The binder covered a surface of a ferredoxin from Kibdelosporangium philippinense made largely of loops, with short stretches of helix alongside. Exposed tryptophans and a proline offered nonpolar faces there, surrounded by acidic side chains.

Target sequence: MYWNPLPAIHELATGDCLKSDWPKRNWRNTPGPFYGAETDTCWTGRMSAPRHVMYDDDYGQEFIYRQPQNVEEVKQVLDAAWDDPWTGYAADGDNHWTPATVREWWADRRRLSEWATGLLSNWSISANEDEREAATGARDLLAYLDNGMAAYLRGYVFWLSEGREPVADDTLPEL

Starting binder sequence: SMTEEEKKEKREKDMKILIKDMEKHTEMVERIVKEGHLKDPRYQELILKHLTMQGRKLTQILNI

A model of the two together, with the target as the first chain:
């Protein structure tokens, strides 16, 4: 069931760890309030938020593959944001995503899946310990793509469309 | 193909970016200390990751 993280973000965020930068967002970010933009992969984001943050191998950026679903998870992502030396995380994704752009992102999911599959293959056997640890995240991202992400995104589209959290009686939109 | 002048400009730009990156890691270590986190093992590991990244950036600079 979709849970709106904005009240928790509002309460817990320090004003100096987040910076809106929608044009620079990493294309791999899962739709939702949080996203990584001009970050620097310092292998720190997964220290705080290992079930939410992943790294790219193109530009050394961090991105959100699973949005937080409770207050503790919001805190973990905010800690990851604090750890980024470039202040490259943002939390204003709800101001930018629409049902249409969420569906477009989901339709392009094979590109993300193929990238993550390659990353998992390469980083699982890497000489770099940080890459081997992050291979665990690539595996979890692939698993989430196959099971759970679609349900989350249907809830997010409902949230964007209706401006409220769904209840058991609600029919969630298709992707 | 790149001209020699284009290669020089790229090296200079890359150098500036790498130096800026190293400065950002120093700022984070200073912030961790200033905010009183030095005795916390999680933040000690965070410092070590920033220092490691500085070393990697220096190595990249030496290979330009």

The 64-residue binder met this surface with two helices. Helix 1 lay along the target's Trp82, Pro85 and Trp86, while helix 2 crossed Cys42, Thr44 and Met47 and formed salt bridges with Asp40, Asp83 and Asp130.

None of these binders was made or tested; all structures and binding effects are predictions. Each design was built on, and compared with, the best one so far, called the incumbent.

## Design 1: M2L

M2L versus the incumbent was predicted to be equivalent. Position 2 sat in a loop at the binder's N-terminus, where neither methionine nor leucine made lasting contact with the target. The starting binder remained the incumbent.

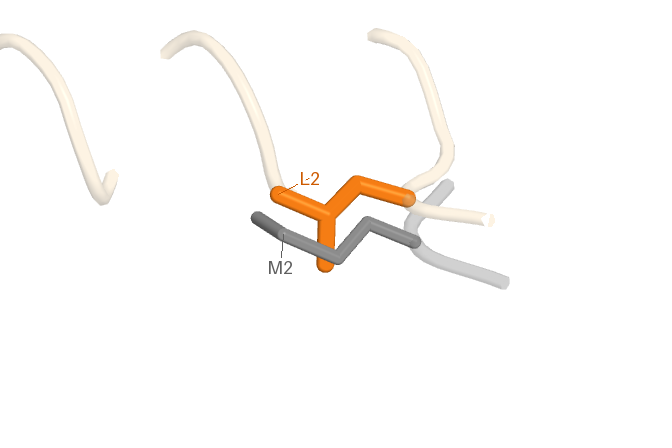
M2L, with the old binder overlaid on the new pose and no target residue near enough to draw; close-ups show old side chains in gray, new ones in orange and target residues in blue. The close-ups each come from a single predicted structure, whose polar contacts are dashed; a bond that most other predictions lack is treated as absent in the text.

## Design 2: K24W

K24W likely made a poorer binder than the incumbent, according to the models. Lys24 in helix 1 had rested against the target's Trp86, but the tryptophan variant could not be placed reliably. A rigid double ring may have been too bulky where a slender chain had fitted.

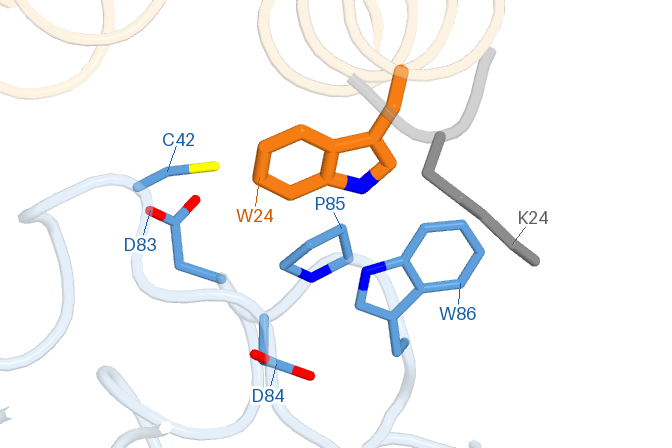
K24W beside the target's Pro85 and Trp86.

## Design 3: E45I

Our calculations indicated that E45I was neutral toward complex formation. In helix 2, glutamate and isoleucine both leaned on the target's Met47, and the binder's Leu46 gained contact with Trp82. A greasier neighbor for the methionine apparently added little, and the edit was not kept.

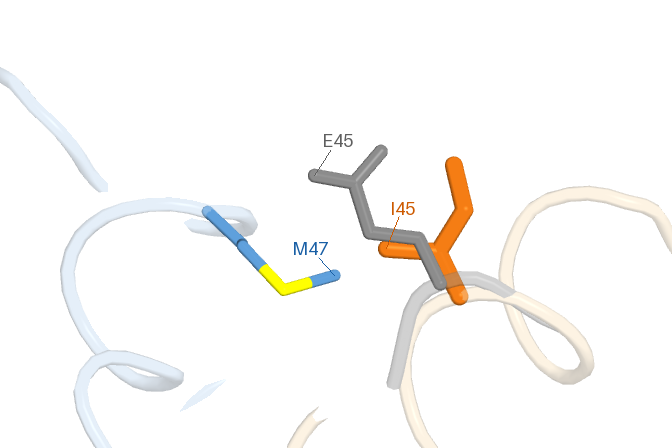
E45I next to the target's Met47.

## Design 4: M28I

Introduced into the binder, M28I gave a predicted affinity that was severely compromised. Met28 in helix 1 had nestled against the target's Trp82, Asp83 and Pro85; with isoleucine, no dependable binding pose emerged. Isoleucine is shorter and branches near the backbone, so it probably could not follow methionine's path.

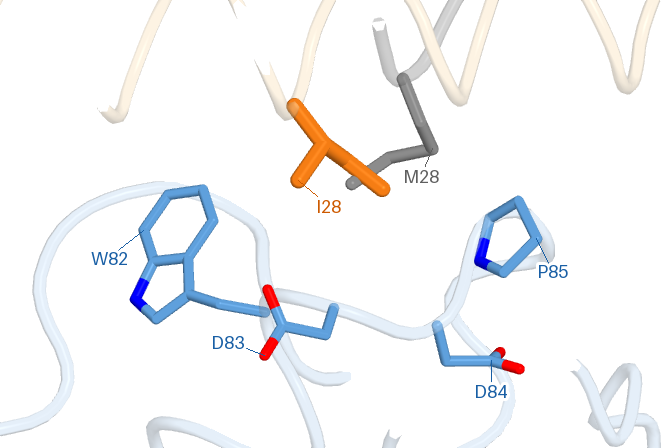
M28I near the target's Trp82, Asp83 and Pro85.

## Design 5: Y43R and E45V

With Y43R and E45V, the modelled association seemed to deteriorate. In helix 2, Tyr43 had touched the target's Trp82 and Glu45 its Met47, but the new pose was uncertain. Since position 45 had tolerated isoleucine, losing the aromatic ring was the likelier cause, though neither edit was tested alone.

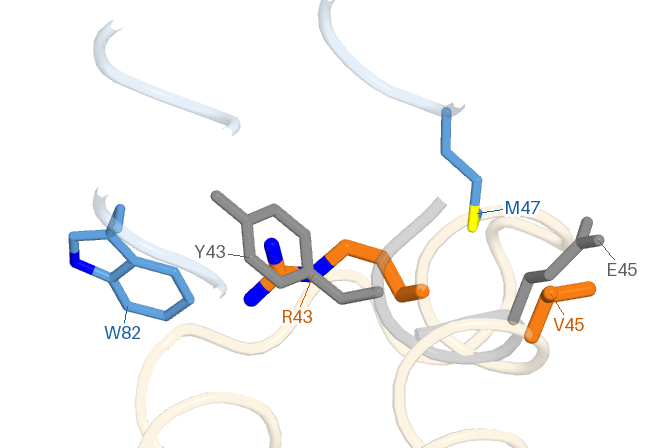
Y43R and E45V with the target's Trp82 and Met47.

## Design 6: I17F and T52I

In the I17F and T52I variant, predicted recognition of the target improved over the incumbent. Ile17 in helix 1 had made no persistent contact, whereas phenylalanine reached the target's Trp86. Position 52 in helix 2 engaged the target with neither side chain. The binder's Lys24 also gained contact with Pro85, and its Arg42 with Asp79.

Aromatic packing was a plausible explanation, but the edits could not be credited separately. Both were carried forward in the new incumbent.

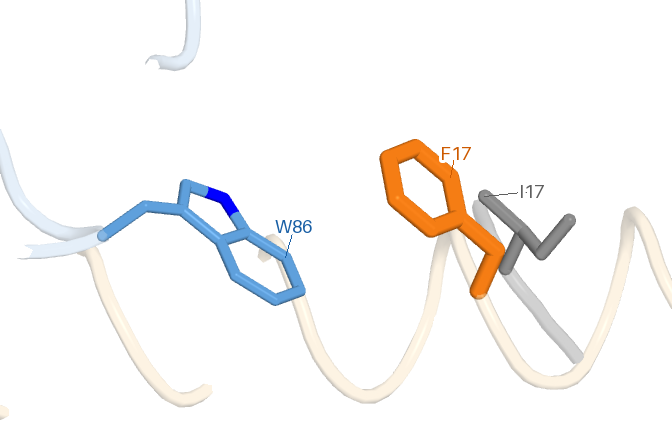
I17F beside the target's Trp86.

## Design 7: K49A

K49A versus the incumbent was computed to be weaker. Lys49 in helix 2 had stretched over the target's Thr44 and Met47 and formed a salt bridge with Asp130. Alanine only grazed Cys42 and Thr44, and the binder shifted. Lysine's hydrocarbon stem and charged tip probably both served this mixed surface.

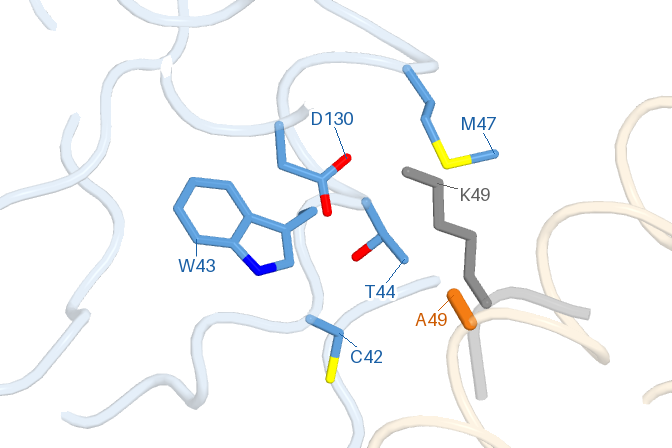
K49A with the target's Thr44, Met47 and Asp130.

## Design 8: L46V

L46V left the binder likely on par with the incumbent in the models. The smaller helix 2 side chain retained the target's Thr44, Met47 and Asp83 but no longer reached Trp82. Elsewhere, the binder's Glu35 met Trp82 and its His50 hydrogen-bonded to the Asp83 backbone, perhaps compensating. Leucine stayed.

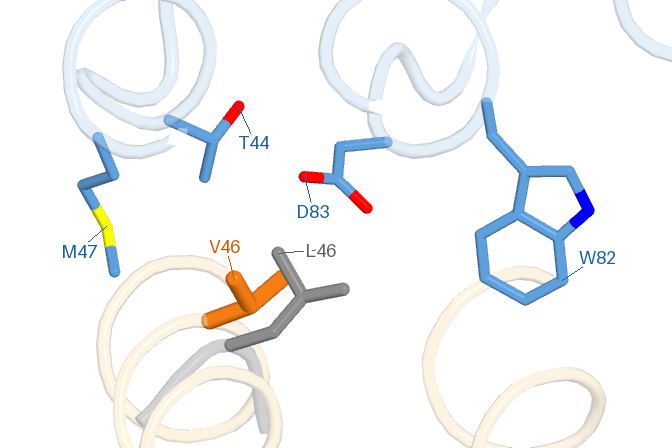
L46V among the target's Thr44, Met47, Trp82 and Asp83.

## Design 9: H50Q

Our calculations indicated that H50Q strongly favored complex formation. His50 in helix 2 had lain against the target's Pro85. Glutamine preserved that contact, reached Thr44 and hydrogen-bonded to the Asp83 backbone; its flexible amide presumably suited this spot better than a ring.

Helix 1 adjusted too. The binder's Phe17 met the target's Tyr59 and its Asp21 hydrogen-bonded to Thr41, while its His25 left Cys42 and its Arg31 and Ile32 left Trp82. This design became the incumbent.

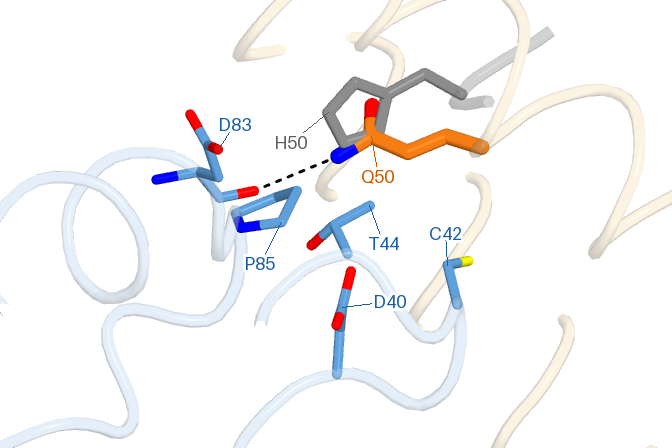
H50Q with the target's Thr44, Asp83 and Pro85.

## Design 10: Q50L

Introducing Q50L compromised the predicted affinity. Leucine still touched the target's Thr44 and Pro85 and added Cys42, but it could not hydrogen-bond to the Asp83 backbone. The binder's Gln54 also lost Cys42. Filling the space was apparently not enough without a polar group.

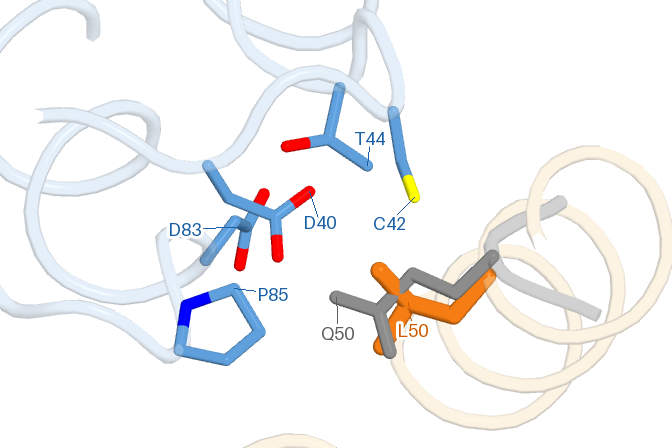
Q50L with the target's Cys42, Thr44, Asp83 and Pro85.

## Design 11: R42Q

With R42Q, the computed association seemed to deteriorate. Arg42 in helix 2 had only brushed the target's Asp79 in this incumbent, and glutamine found no stable partner. So slight a contact hardly explained the loss, but positive charge can attract an acidic surface from a distance.

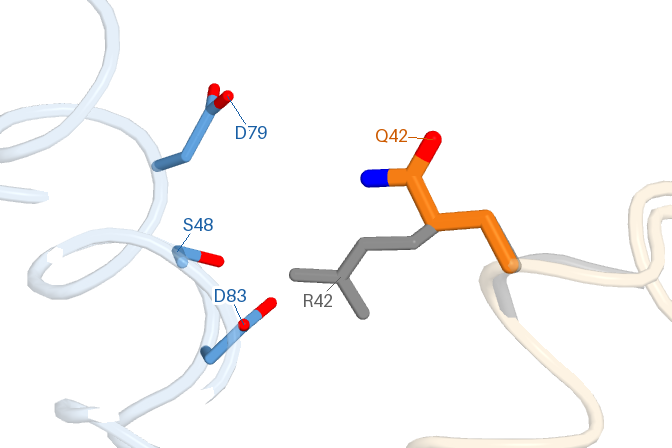
R42Q near the target's Ser48, Asp79 and Asp83.

## Design 12: R42T

In the R42T variant, predicted recognition was poorer than in the incumbent. Threonine also gave up the faint contact with the target's Asp79, and the binder's Gln50 slipped off Pro85. Both neutral replacements had now fared worse, consistent with a role for arginine's charge or reach.

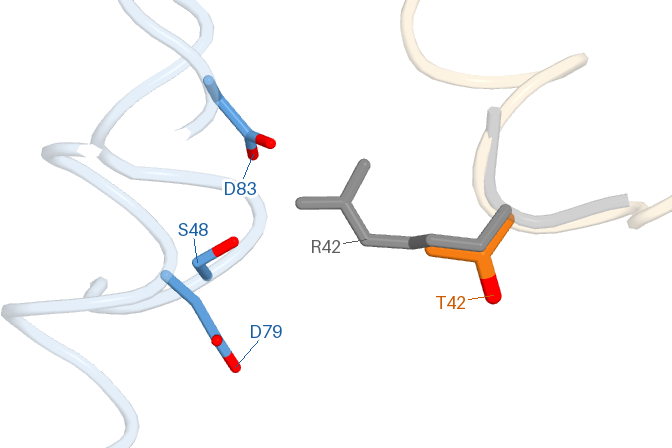
R42T near the target's Ser48, Asp79 and Asp83.

## Design 13: K57E

K57E versus the incumbent was predicted to be weaker. Lys57, late in helix 2, had lain against the target's Thr41 and hydrogen-bonded to its backbone and side chain. Glutamate kept only the side-chain bond, and the binder lost contacts with Cys42, Trp82 and Pro85 elsewhere. A carboxylate cannot donate to a backbone carbonyl, and nearby Asp40 may have repelled it.

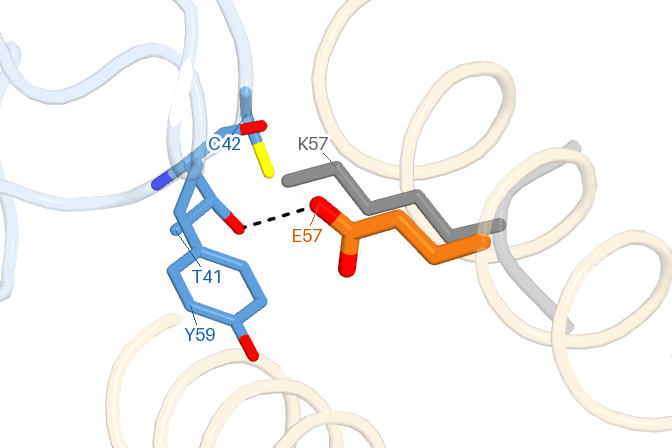
K57E with the target's Thr41, Cys42 and Tyr59.

## Design 14: K24A and R31E

With K24A and R31E in helix 1, the binder was expected to be on par with the incumbent. Alanine retained the target's Pro85 but not Trp86, which the binder's Phe17 also left. Position 31 had no settled partner before or after. Position 24 thus appeared more tolerant of shrinking than of added bulk. Neither edit was kept.

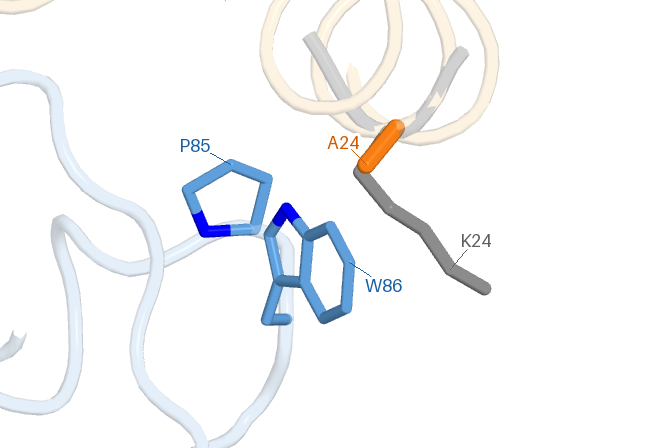
K24A beside the target's Pro85 and Trp86.

## Design 15: Y43F and Q54E

Our calculations indicated that Y43F with Q54E was neutral toward complex formation. In helix 2, phenylalanine met the target's Trp82 as tyrosine had, suggesting the hydroxyl was dispensable, while Glu54 only skimmed Cys42, against which glutamine had packed. The binder's Gln50 lost Asp83 and Pro85, perhaps offset by its Arg31 and Ile32 returning to Trp82. The incumbent stood.

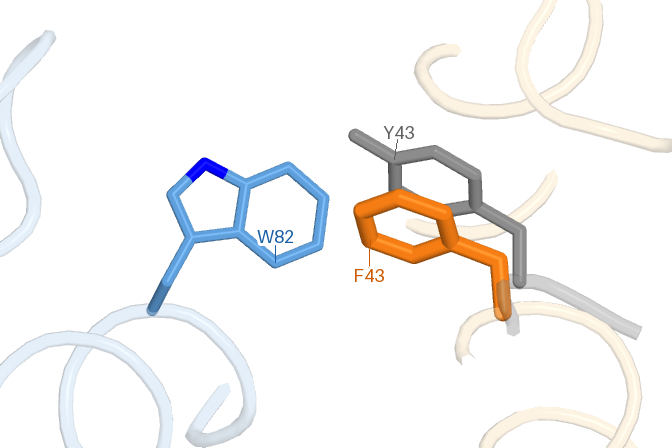
Y43F next to the target's Trp82.

## Design 16: L46R

Introduced into the binder, L46R gave an improved predicted affinity. Leu46 had touched the target's Trp82 and Asp83. Arginine stayed against Trp82, hydrogen-bonded to its backbone and formed a salt bridge with Asp16. A long cationic chain plausibly suited an aromatic ring bordered by acids.

The binder's Met53 left Trp43, and its Gln50 now hydrogen-bonded to Asp40 instead of the Asp83 backbone. This design became the incumbent.

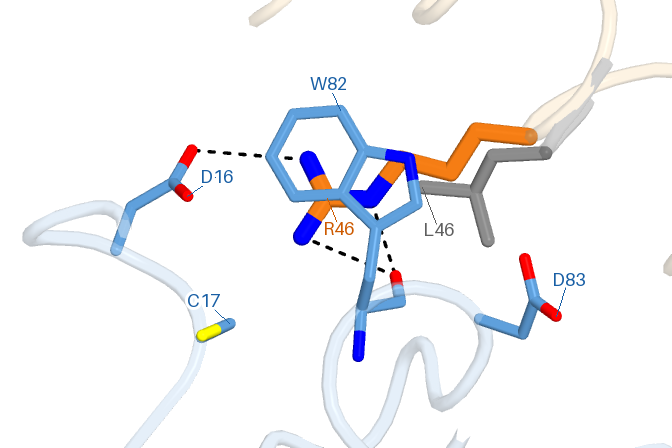
L46R with the target's Asp16, Trp82 and Asp83, the old binder overlaid on the new pose.

## Design 17: R46K and Q50N

With R46K and Q50N, the modelled association seemed to hold. Lysine kept the packing and backbone bond at the target's Trp82 and touched Asp83, but lacked the Asp16 salt bridge. Asparagine remained on Pro85 and bonded to the Asp83 backbone in place of Asp40. Preserving a cation and an amide may have mattered more than their exact partners. The incumbent was retained.

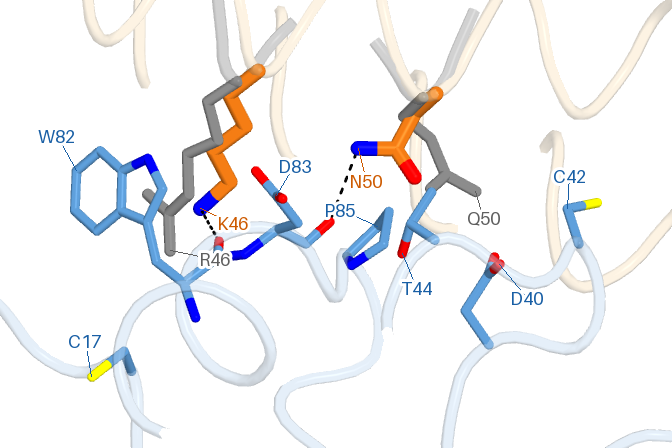
R46K and Q50N with the target's Asp40, Trp82, Asp83 and Pro85.

## Design 18: Y43L

In the Y43L variant, predicted recognition was poorer than in the incumbent. Leucine still touched the target's Trp82, but the binder's Arg46 lost its salt bridge with Asp16. Since design 17 had tolerated that loss, the missing aromatic ring was perhaps the better explanation.

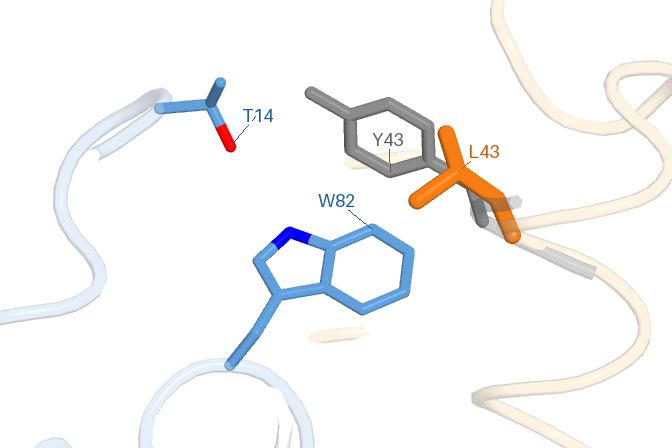
Y43L with the target's Thr14 and Trp82.

## What the predictions favored

The best binder was design 16, which carried I17F, L46R, H50Q and T52I. It had a confidently modelled interface and was predicted to bind far better than the start.

Final binder sequence: SMTEEEKKEKREKDMKFLIKDMEKHTEMVERIVKEGHLKDPRYQERILKQLIMQGRKLTQILNI

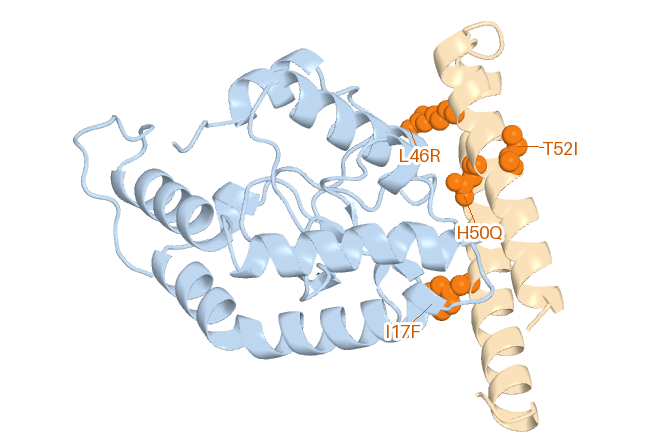
The final complex, with the target in pale blue, the binder in pale orange and side chains that differ from the start as orange spheres.

On helix 1, the predictions favored flexible Met28 against the target's Pro85 and, with less certain credit, aromatic Phe17 against Tyr59 and Trp86. The binder's Asp21 hydrogen-bonded to Thr41 and Trp86 but was never varied.

On helix 2, they favored an aromatic ring at position 43 and a long cation at 46, both against the target's Trp82, with an amide at 50 beside Pro85. They also favored keeping the binder's Arg42, Lys49 and Lys57, which in the final model engaged the target's Asp79, Asp83 and Thr41, respectively.

They disfavored tryptophan at binder position 24, isoleucine at 28, leucine at 43 or 50, and loss of positive charge at 42, 49 or 57. Overall, the modelled target preferred close-fitting packing on its exposed rings, with hydrogen-bond donors and positive charges for the backbone and acids around them.